# Varying a minibinder against a putative nickel-responsive regulator

The target is a putative nickel-responsive regulator.

Target sequence: MGKLTRFGVSLDEELLEPFDALCAVKGYSNRSEAIRDLIRKALVAEEWQQADGQGAGTLTLVYDHHKNDLARRLTQMQHDEHDIIIATLHVHLDHHNCLEVLILKGEAARVRALADKLISCKGVKHGTFSGTTTGQDLA

Starting binder sequence: SEMMEIFFALRLLLMDFVKEKDEEGMGALLMPIPPDENGKYVYLVIGLGMTRREAKELREKLREFLRKYPSARIIFIPIYREDDNQ

Predicted starting complex, target first:
Amino acid sequence: MGKLTRFGVSLDEELLEPFDALCAVKGYSNRSEAIRDLIRKALVAEEWQQADGQGAGTLTLVYDHHKNDLARRLTQMQHDEHDIIIATLHVHLDHHNCLEVLILKGEAARVRALADKLISCKGVKHGTFSGTTTGQDLA
Amino acid sequence: SEMMEIFFALRLLLMDFVKEKDEEGMGALLMPIPPDENGKYVYLVIGLGMTRREAKELREKLREFLRKYPSARIIFIPIYREDDNQ
Repeated sequence: MGKLTRFGVSLDEELLEPFDALCAVKGYSNRSEAIRDLIRKALVAEEWQQADGQGAGTLTLVYDHHKNDLARRLTQMQHDEHDIIIATLHVHLDHHNCLEVLILKGEAARVRALADKLISCKGVKHGTFSGTTTGQDLA
Repeated sequence: SEMMEIFFALRLLLMDFVKEKDEEGMGALLMPIPPDENGKYVYLVIGLGMTRREAKELREKLREFLRKYPSARIIFIPIYREDDNQ
């Protein structure tokens, strides 16, 4: 058992209230118990997605394409990993929100690394990566 | 590679077009497909949520784009939005 550590987080009340309600529904005794389980699940999920071999996936991004040359910056970040990108879908949701979906295929580590880089790019409001193996590993 | 230079230039053209129109539900799918038998780079572009006028406008911009990139060919398929039935 390692050393026990404490940390604090700042959250908008609009995020925290639904989280507390969810914790009550799921039967957690306190926030620390719920957060520990979330952290454990994220680490387990990450371990499963770091398997060797070829992977494929979709990356969904929401951002405001009118701000700060974000579209050009995202394009430049993708340029170095150009052989991973199979297709893009860009849809205007409203004046402030663009939905972009990238279809990615390549070495699983490179695919995940590109997805994480794009999700964490400043100006991206939301990003979700859904990965899978290619069918080559499913026999 | 020239194929991916063209891909990203086309992606920016499409994103700029959608941004300029600022219309909910308008979008574009862009996908490179295998080169044709003449070795040209082929790109599938599906326009979404466009009026017939907007699709015609984009088609003209795509023709202008192809003059700059003669090694490319574009297959453009517009999917029209319903309020263009006047």

Every structure and binding outcome described here is a computational prediction, and none has been measured in the lab.

## Design 1: M26H and P32F

In the binder's first strand, M26 makes a backbone hydrogen bond with target H92, while P32 only grazes target I86. With M26H and P32F, predicted binding worsens, so the starting sequence remains the baseline.

Both new residues keep the old contacts. Elsewhere the binder gains contacts with target H79, I86 and T88, but its K19 leaves target H65 and H66, and its D22 loses a hydrogen bond to target H92. These mixed shifts give no clear explanation.

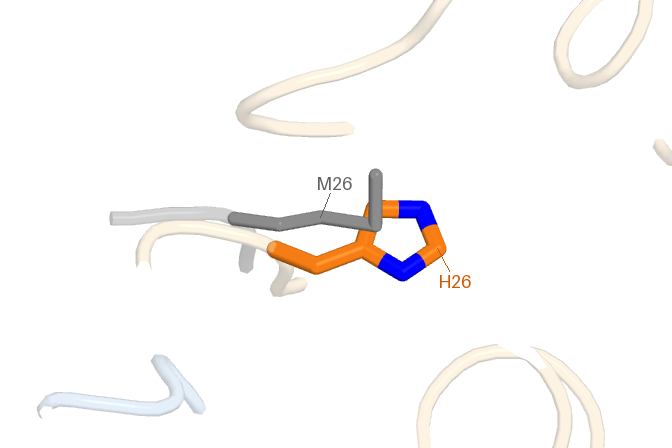
M26H, with the old side chain gray and the new one orange; target residues are blue in close-ups, but none is near enough to appear here. Each close-up shows one of several predicted models, with close polar atoms joined by dashes; the text goes by what most predictions agree on, which may be fewer bonds.

## Design 2: F8H and A28M

F8, in the binder's first helix, rests against target T75, Q78, H79, H82 and I85. On the strand, A28 pairs with the backbone of target H90. The modelled effect of F8H and A28M is to reduce binding, and neither is kept.

M28 preserves the pairing, but H8 reaches only target Q78 and H79. A smaller, more polar ring may fill this site poorly, though either mutation could be responsible.

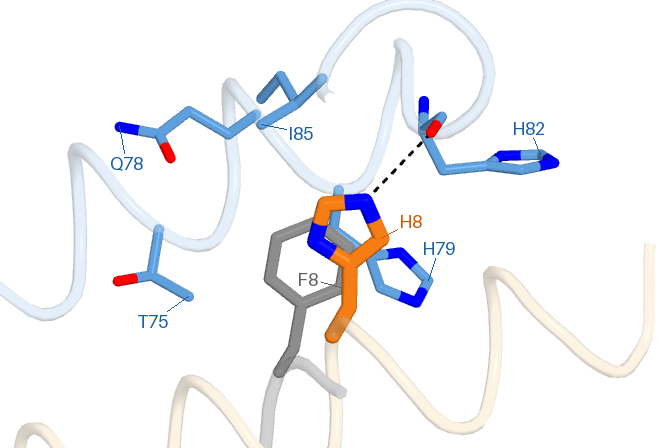
F8H among target T75, Q78, H79, H82 and I85.

## Design 3: F7L and R11N

On the same helix, F7 touches target I85 and T88, while R11 forms a hydrogen bond with target T75 and a salt bridge with target E100. The binder takes on F7L and R11N, and predicted binding is impaired. The baseline stands.

This design cannot be placed reliably on the target, so its contacts are unknown. Losing an aromatic ring and a positive charge together is a plausible cause.

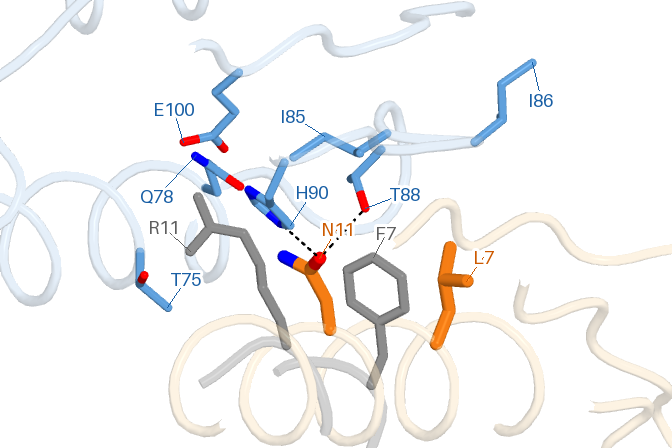
R11N and F7L with target T75, Q78, I85, I86, T88, H90 and E100.

## Design 4: V18L

The binder's helix residue V18 lies against target H90 and H92. With V18L, computed binding comes out about equal to the baseline, and valine stays.

Although larger, leucine only brushes the two histidines. New hydrogen bonds from binder K19 to target N68, and from binder D22 to target H65 and H66, may offset the lost contacts.

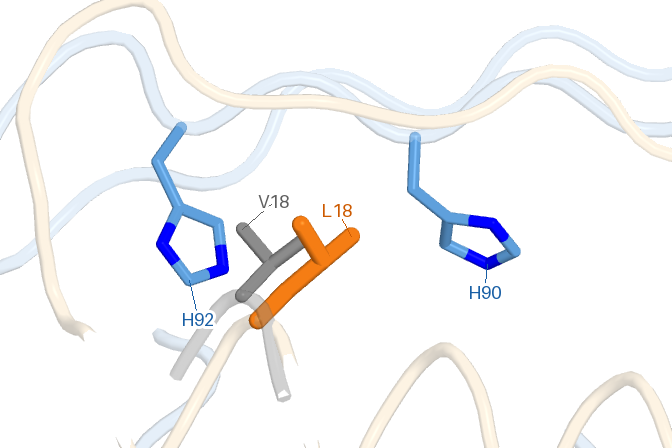
V18L beside target H90 and H92.

## Design 5: E5D and L29F

The binder's helix residue E5 has no stable target contact, and its strand residue L29 touches target L89. Carrying E5D and L29F, the binder is expected to attach more firmly. This design becomes the baseline.

D5 hydrogen-bonds to target H79, F29 covers target A87 as well as L89, and binder L12 meets target R72. The shorter acid may be better positioned, and the ring may bury more nonpolar surface, but their contributions cannot be separated.

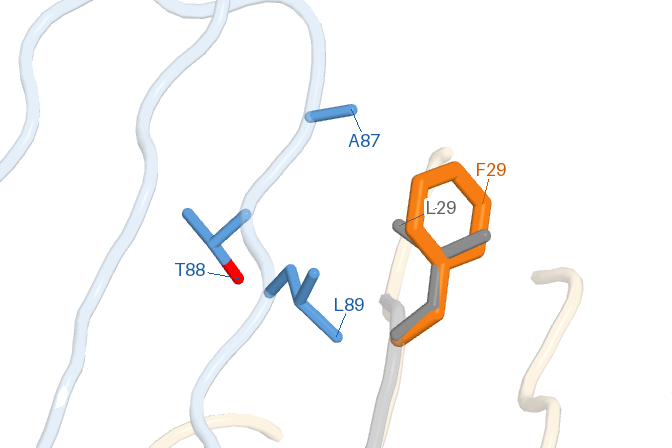
L29F with target A87, T88 and L89.

## Design 6: L48Y

L48, in the binder's second strand, lightly touches target L89 and V91. The prediction flags L48Y as a possible affinity loss, and leucine is retained.

Tyrosine finds no lasting contact with the target. Its bulk and hydroxyl may suit this nonpolar spot poorly, although so small a contact change explains little.

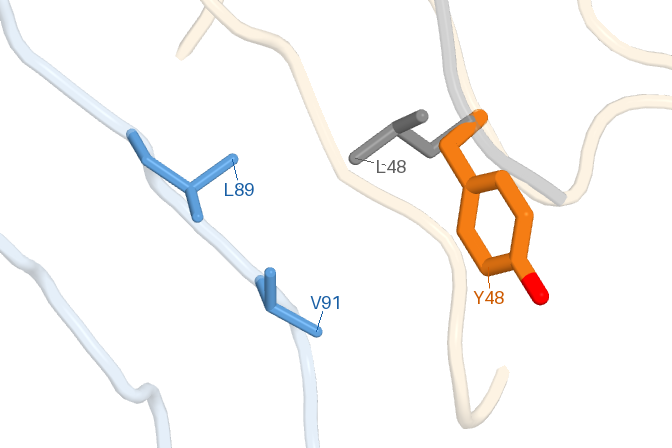
L48Y near target L89 and V91.

## Design 7: R11K

Binder R11 hydrogen-bonds to target T75 and pairs its charge with target E100. With R11K, predicted binding improves greatly, and the mutation joins the baseline.

Lysine keeps both interactions, adds a hydrogen bond to target Q78 and lies against target T88, although binder M15 leaves target A71. Its compact charged tip probably fits among these polar groups better than arginine's broad, flat guanidinium.

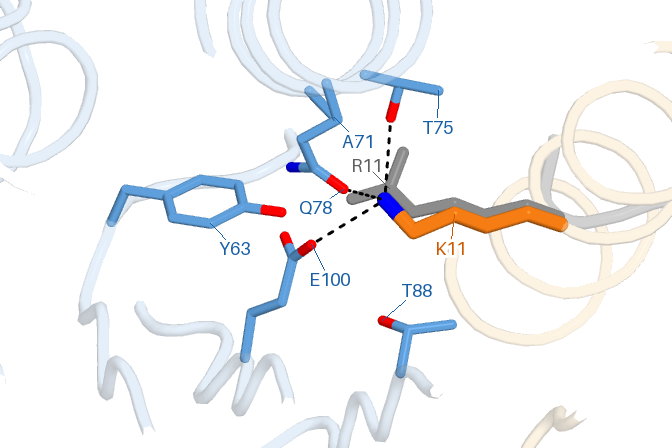
R11K among target Y63, A71, T75, Q78, T88 and E100.

## Design 8: S1L and E23P

The binder's N-terminal S1 and loop residue E23 make only glancing contact with target H82 and H92, respectively. S1L and E23P do essentially nothing to modelled binding and are not carried forward.

L1 has no settled target contact, and P23 still just skims target H92. Nearby loop contacts shift, but both positions seem peripheral.

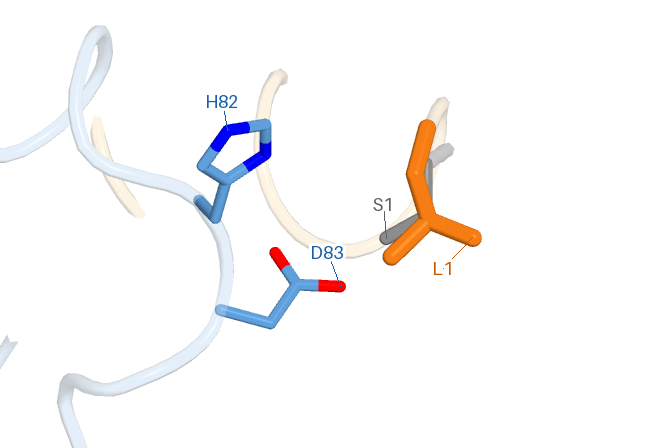
S1L near target H82 and D83.

## Design 9: K11Q and D16W

Binder K11 contacts target T75, Q78 and T88 and forms a salt bridge with target E100. Farther along the helix, D16 forms another with target R72. The mutations are K11Q and D16W, and what follows is a large predicted impairment. The baseline is unchanged.

Q11 hydrogen-bonds to target T88 and E100 but carries no charge, and W16 has no steady partner. Binder D5 and F8 also lose target H79. Removing both salt bridges probably loosens the helix.

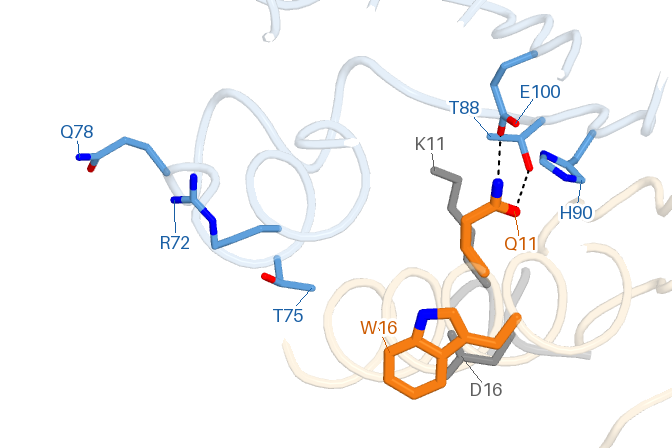
K11Q and D16W with target R72, T75, Q78, T88, H90 and E100.

## Design 10: A28N and L30H

The binder's A28 and L30 pair with the target backbone at H90 and T88, and the leucine also leans on that threonine. With A28N and L30H, predicted binding comes out level with the baseline, which is kept.

The pairing survives, and each new side chain touches and hydrogen-bonds to its partner, while binder M4 and F8 lose target H82. Polar groups must shed water to form such bonds, which may cancel the benefit.

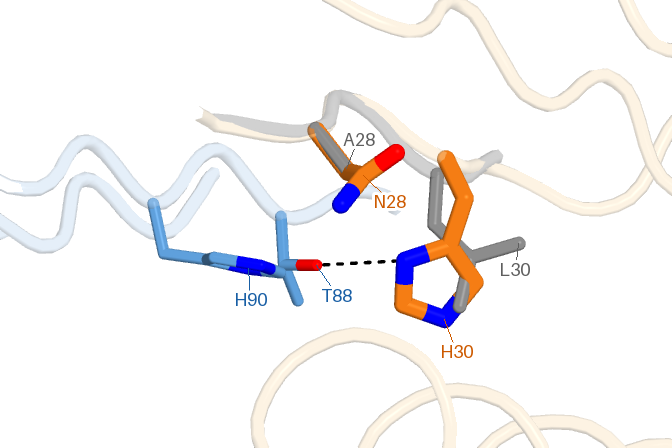
A28N and L30H opposite target T88 and H90.

## Design 11: A28L

Binder A28 meets target H90 through a backbone hydrogen bond. Carrying A28L, the binder is predicted to attach less firmly, so the mutation is dropped.

Leucine keeps that bond but adds no packing. Binder K11 gains a hydrogen bond to target T88, and binder E24 loses target D94. The branched side chain may fit awkwardly, but the contacts leave the cause unclear.

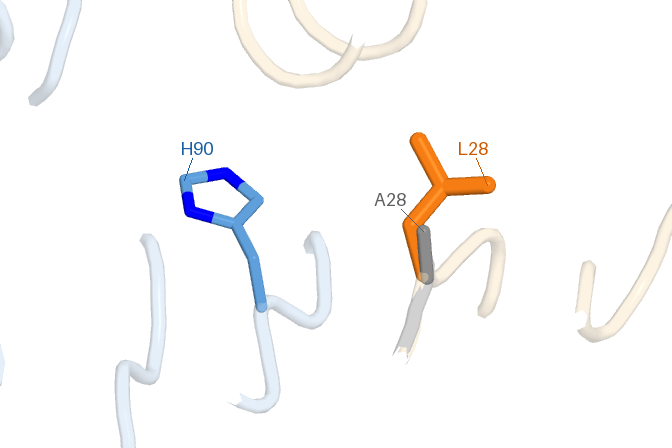
A28L beside target H90.

## Design 12: L12G and P32V

The binder's helix residue L12 sits against target R72 and T75, while P32 grazes target I86. Computed binding worsens with L12G and P32V, and neither is kept.

V32 makes the same faint contact, but G12 makes no stable one, and the salt bridge from binder D16 to target R72 disappears. Glycine removes packing surface and tends to destabilize helices, making it the likelier cause, though it is not tested alone.

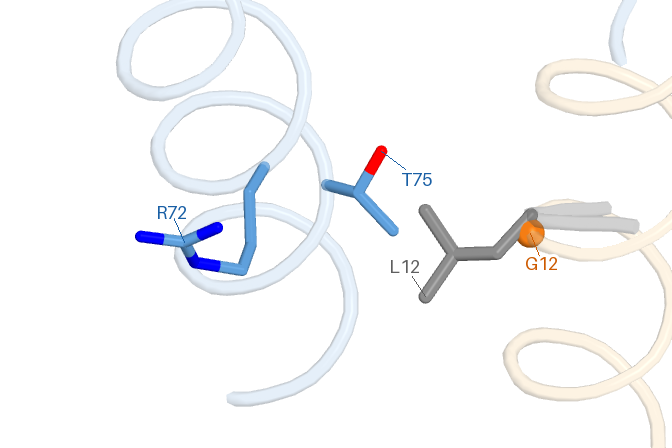
L12G with target R72 and T75.

## Design 13: F8N and M31I

In the baseline, binder F8 nestles among target Q78, H79, H82 and I85, and the strand's M31 touches target A87. The predicted effect of F8N and M31I is to reduce binding sharply. The baseline stands.

I31 retains its contact, whereas N8 touches only target T75 and H79. As with F8H, a smaller polar residue loses target I85, suggesting that this site prefers a large hydrophobic ring.

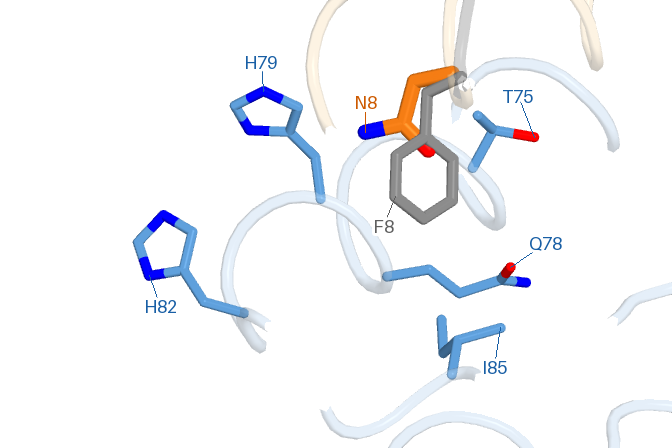
F8N among target T75, Q78, H79, H82 and I85.

## Design 14: E23T and G27I

The binder's loop residue E23 skims target H92, and its strand residue G27 scarcely meets target H90 and V91. The binder receives E23T and G27I, and modelled binding is severely impaired. Both are discarded.

T23 remains peripheral, while I27 presses against target L89 and V91. Binder F8 loses target H82, and binder K11 loses its bond to target Q78. Bulk in place of glycine may push the binder out of position despite adding local contact.

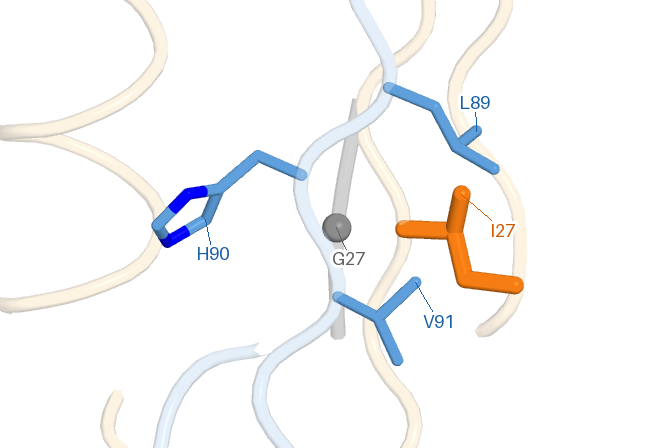
G27I opposite target L89, H90 and V91.

## Design 15: K11Q

Binder K11, which contacts target T75, Q78, T88 and E100, now changes alone. With K11Q, predicted binding comes out weaker than the baseline, so lysine stays.

Glutamine hydrogen-bonds to target T75, Q78 and T88 and touches target H90, but the salt bridge is gone. Neutral hydrogen bonds apparently cannot replace it. The loss is smaller than in design 9, suggesting that D16W adds harm there.

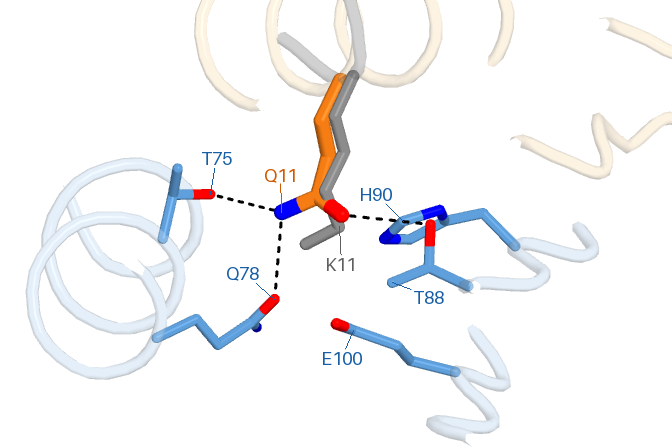
K11Q with target T75, Q78, T88, H90 and E100.

## Design 16: K11N

The same binder lysine links T75 and Q78 on the target's helix with T88 and E100 on its strands. Carrying K11N, the binder is expected to hold less firmly, and the baseline remains.

Asparagine hydrogen-bonds to target T88 and H90 but misses target T75, Q78 and E100. It seems to lack both the reach and the charge for this site.

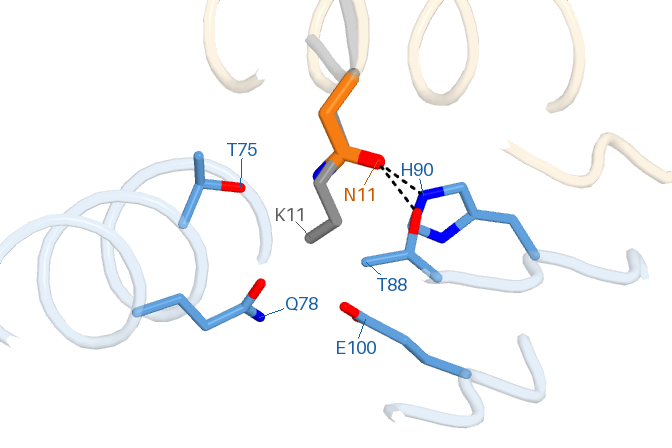
K11N with target T75, Q78, T88, H90 and E100.

## Design 17: M15L and A28F

From the binder's helix, M15 touches target H90, whose backbone pairs with binder A28. The prediction flags M15L with A28F as a possible affinity gain, and this design becomes the baseline.

L15 and F28 both lie against target H90, with the pairing intact. Binder K11 adds contacts with target T75 and T88, while binder D22 moves from target H92 and H95 to H66. A flat ring at position 28 may suit the histidine better than leucine does, though M15L could also account for the gain.

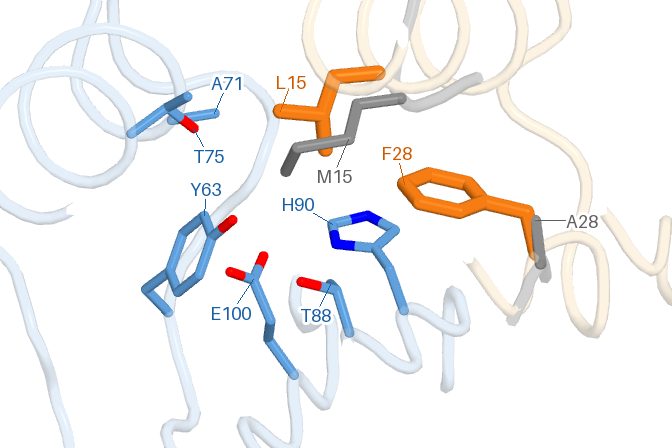
M15L and A28F with target Y63, A71, T75, T88, H90 and E100.

## Design 18: F7E and F28S

Binder F7 rests on target I85, and binder F28 on target H90. With F7E and F28S, predicted binding worsens greatly, and neither is kept.

E7 only brushes target H82, S28 retains just the backbone bond, and binder F8 slips off target Q78 and I85. Replacing both rings with polar groups probably strips packing from helix and strand at once.

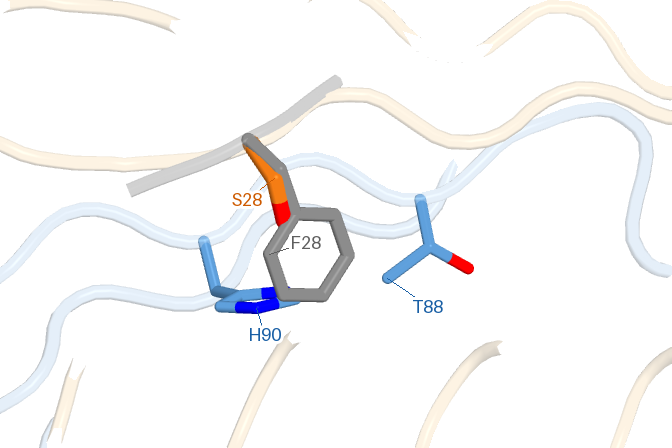
F28S beside target T88 and H90.

## The best design overall

Design 17 ranks highest, with far better predicted binding than the start. It carries E5D, R11K, M15L, A28F and L29F.

Final binder sequence: SEMMDIFFALKLLLLDFVKEKDEEGMGFFLMPIPPDENGKYVYLVIGLGMTRREAKELREKLREFLRKYPSARIIFIPIYREDDNQ

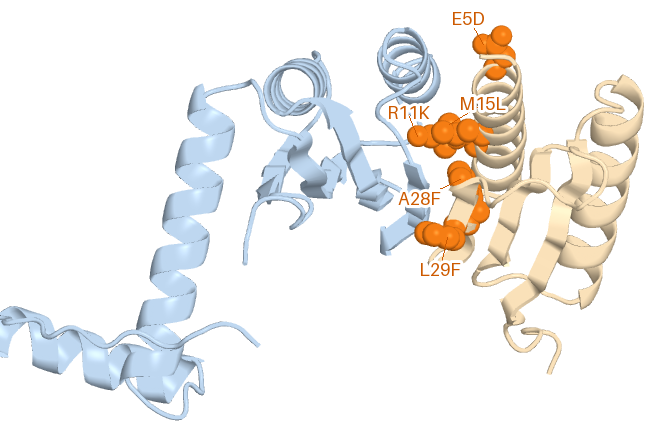
The whole final complex, with the target pale blue, the binder pale orange and side chains that differ from the start as orange spheres.

## What this target wants from a binder

The predictions favor a paired strand supported by a helix. Binder G25, M26, F28 and L30 form backbone hydrogen bonds along target H92, H90 and T88. Phenylalanine is favored at binder position 28, against target H90, and at 29, over target A87 and L89, although each arrives with a companion mutation: M15L and E5D, respectively.

On the binder's helix, the clearest preference is lysine at position 11, reaching target E100 amid T75, Q78 and T88. It outranks arginine, glutamine and asparagine in single-mutation comparisons. Paired mutations more tentatively support phenylalanines at 7 and 8 near target I85, leucines at 12 and 15 for packing, and aspartates at 5 and 16 facing target H79 and R72.

The predictions argue against removing the salt bridges, making the aromatic positions polar, or placing glycine at binder position 12, isoleucine at 27, leucine at 28 or tyrosine at 48. Extra contacts alone do not ensure better predicted binding, so judge each side chain by what it preserves across the interface as well as by what it adds.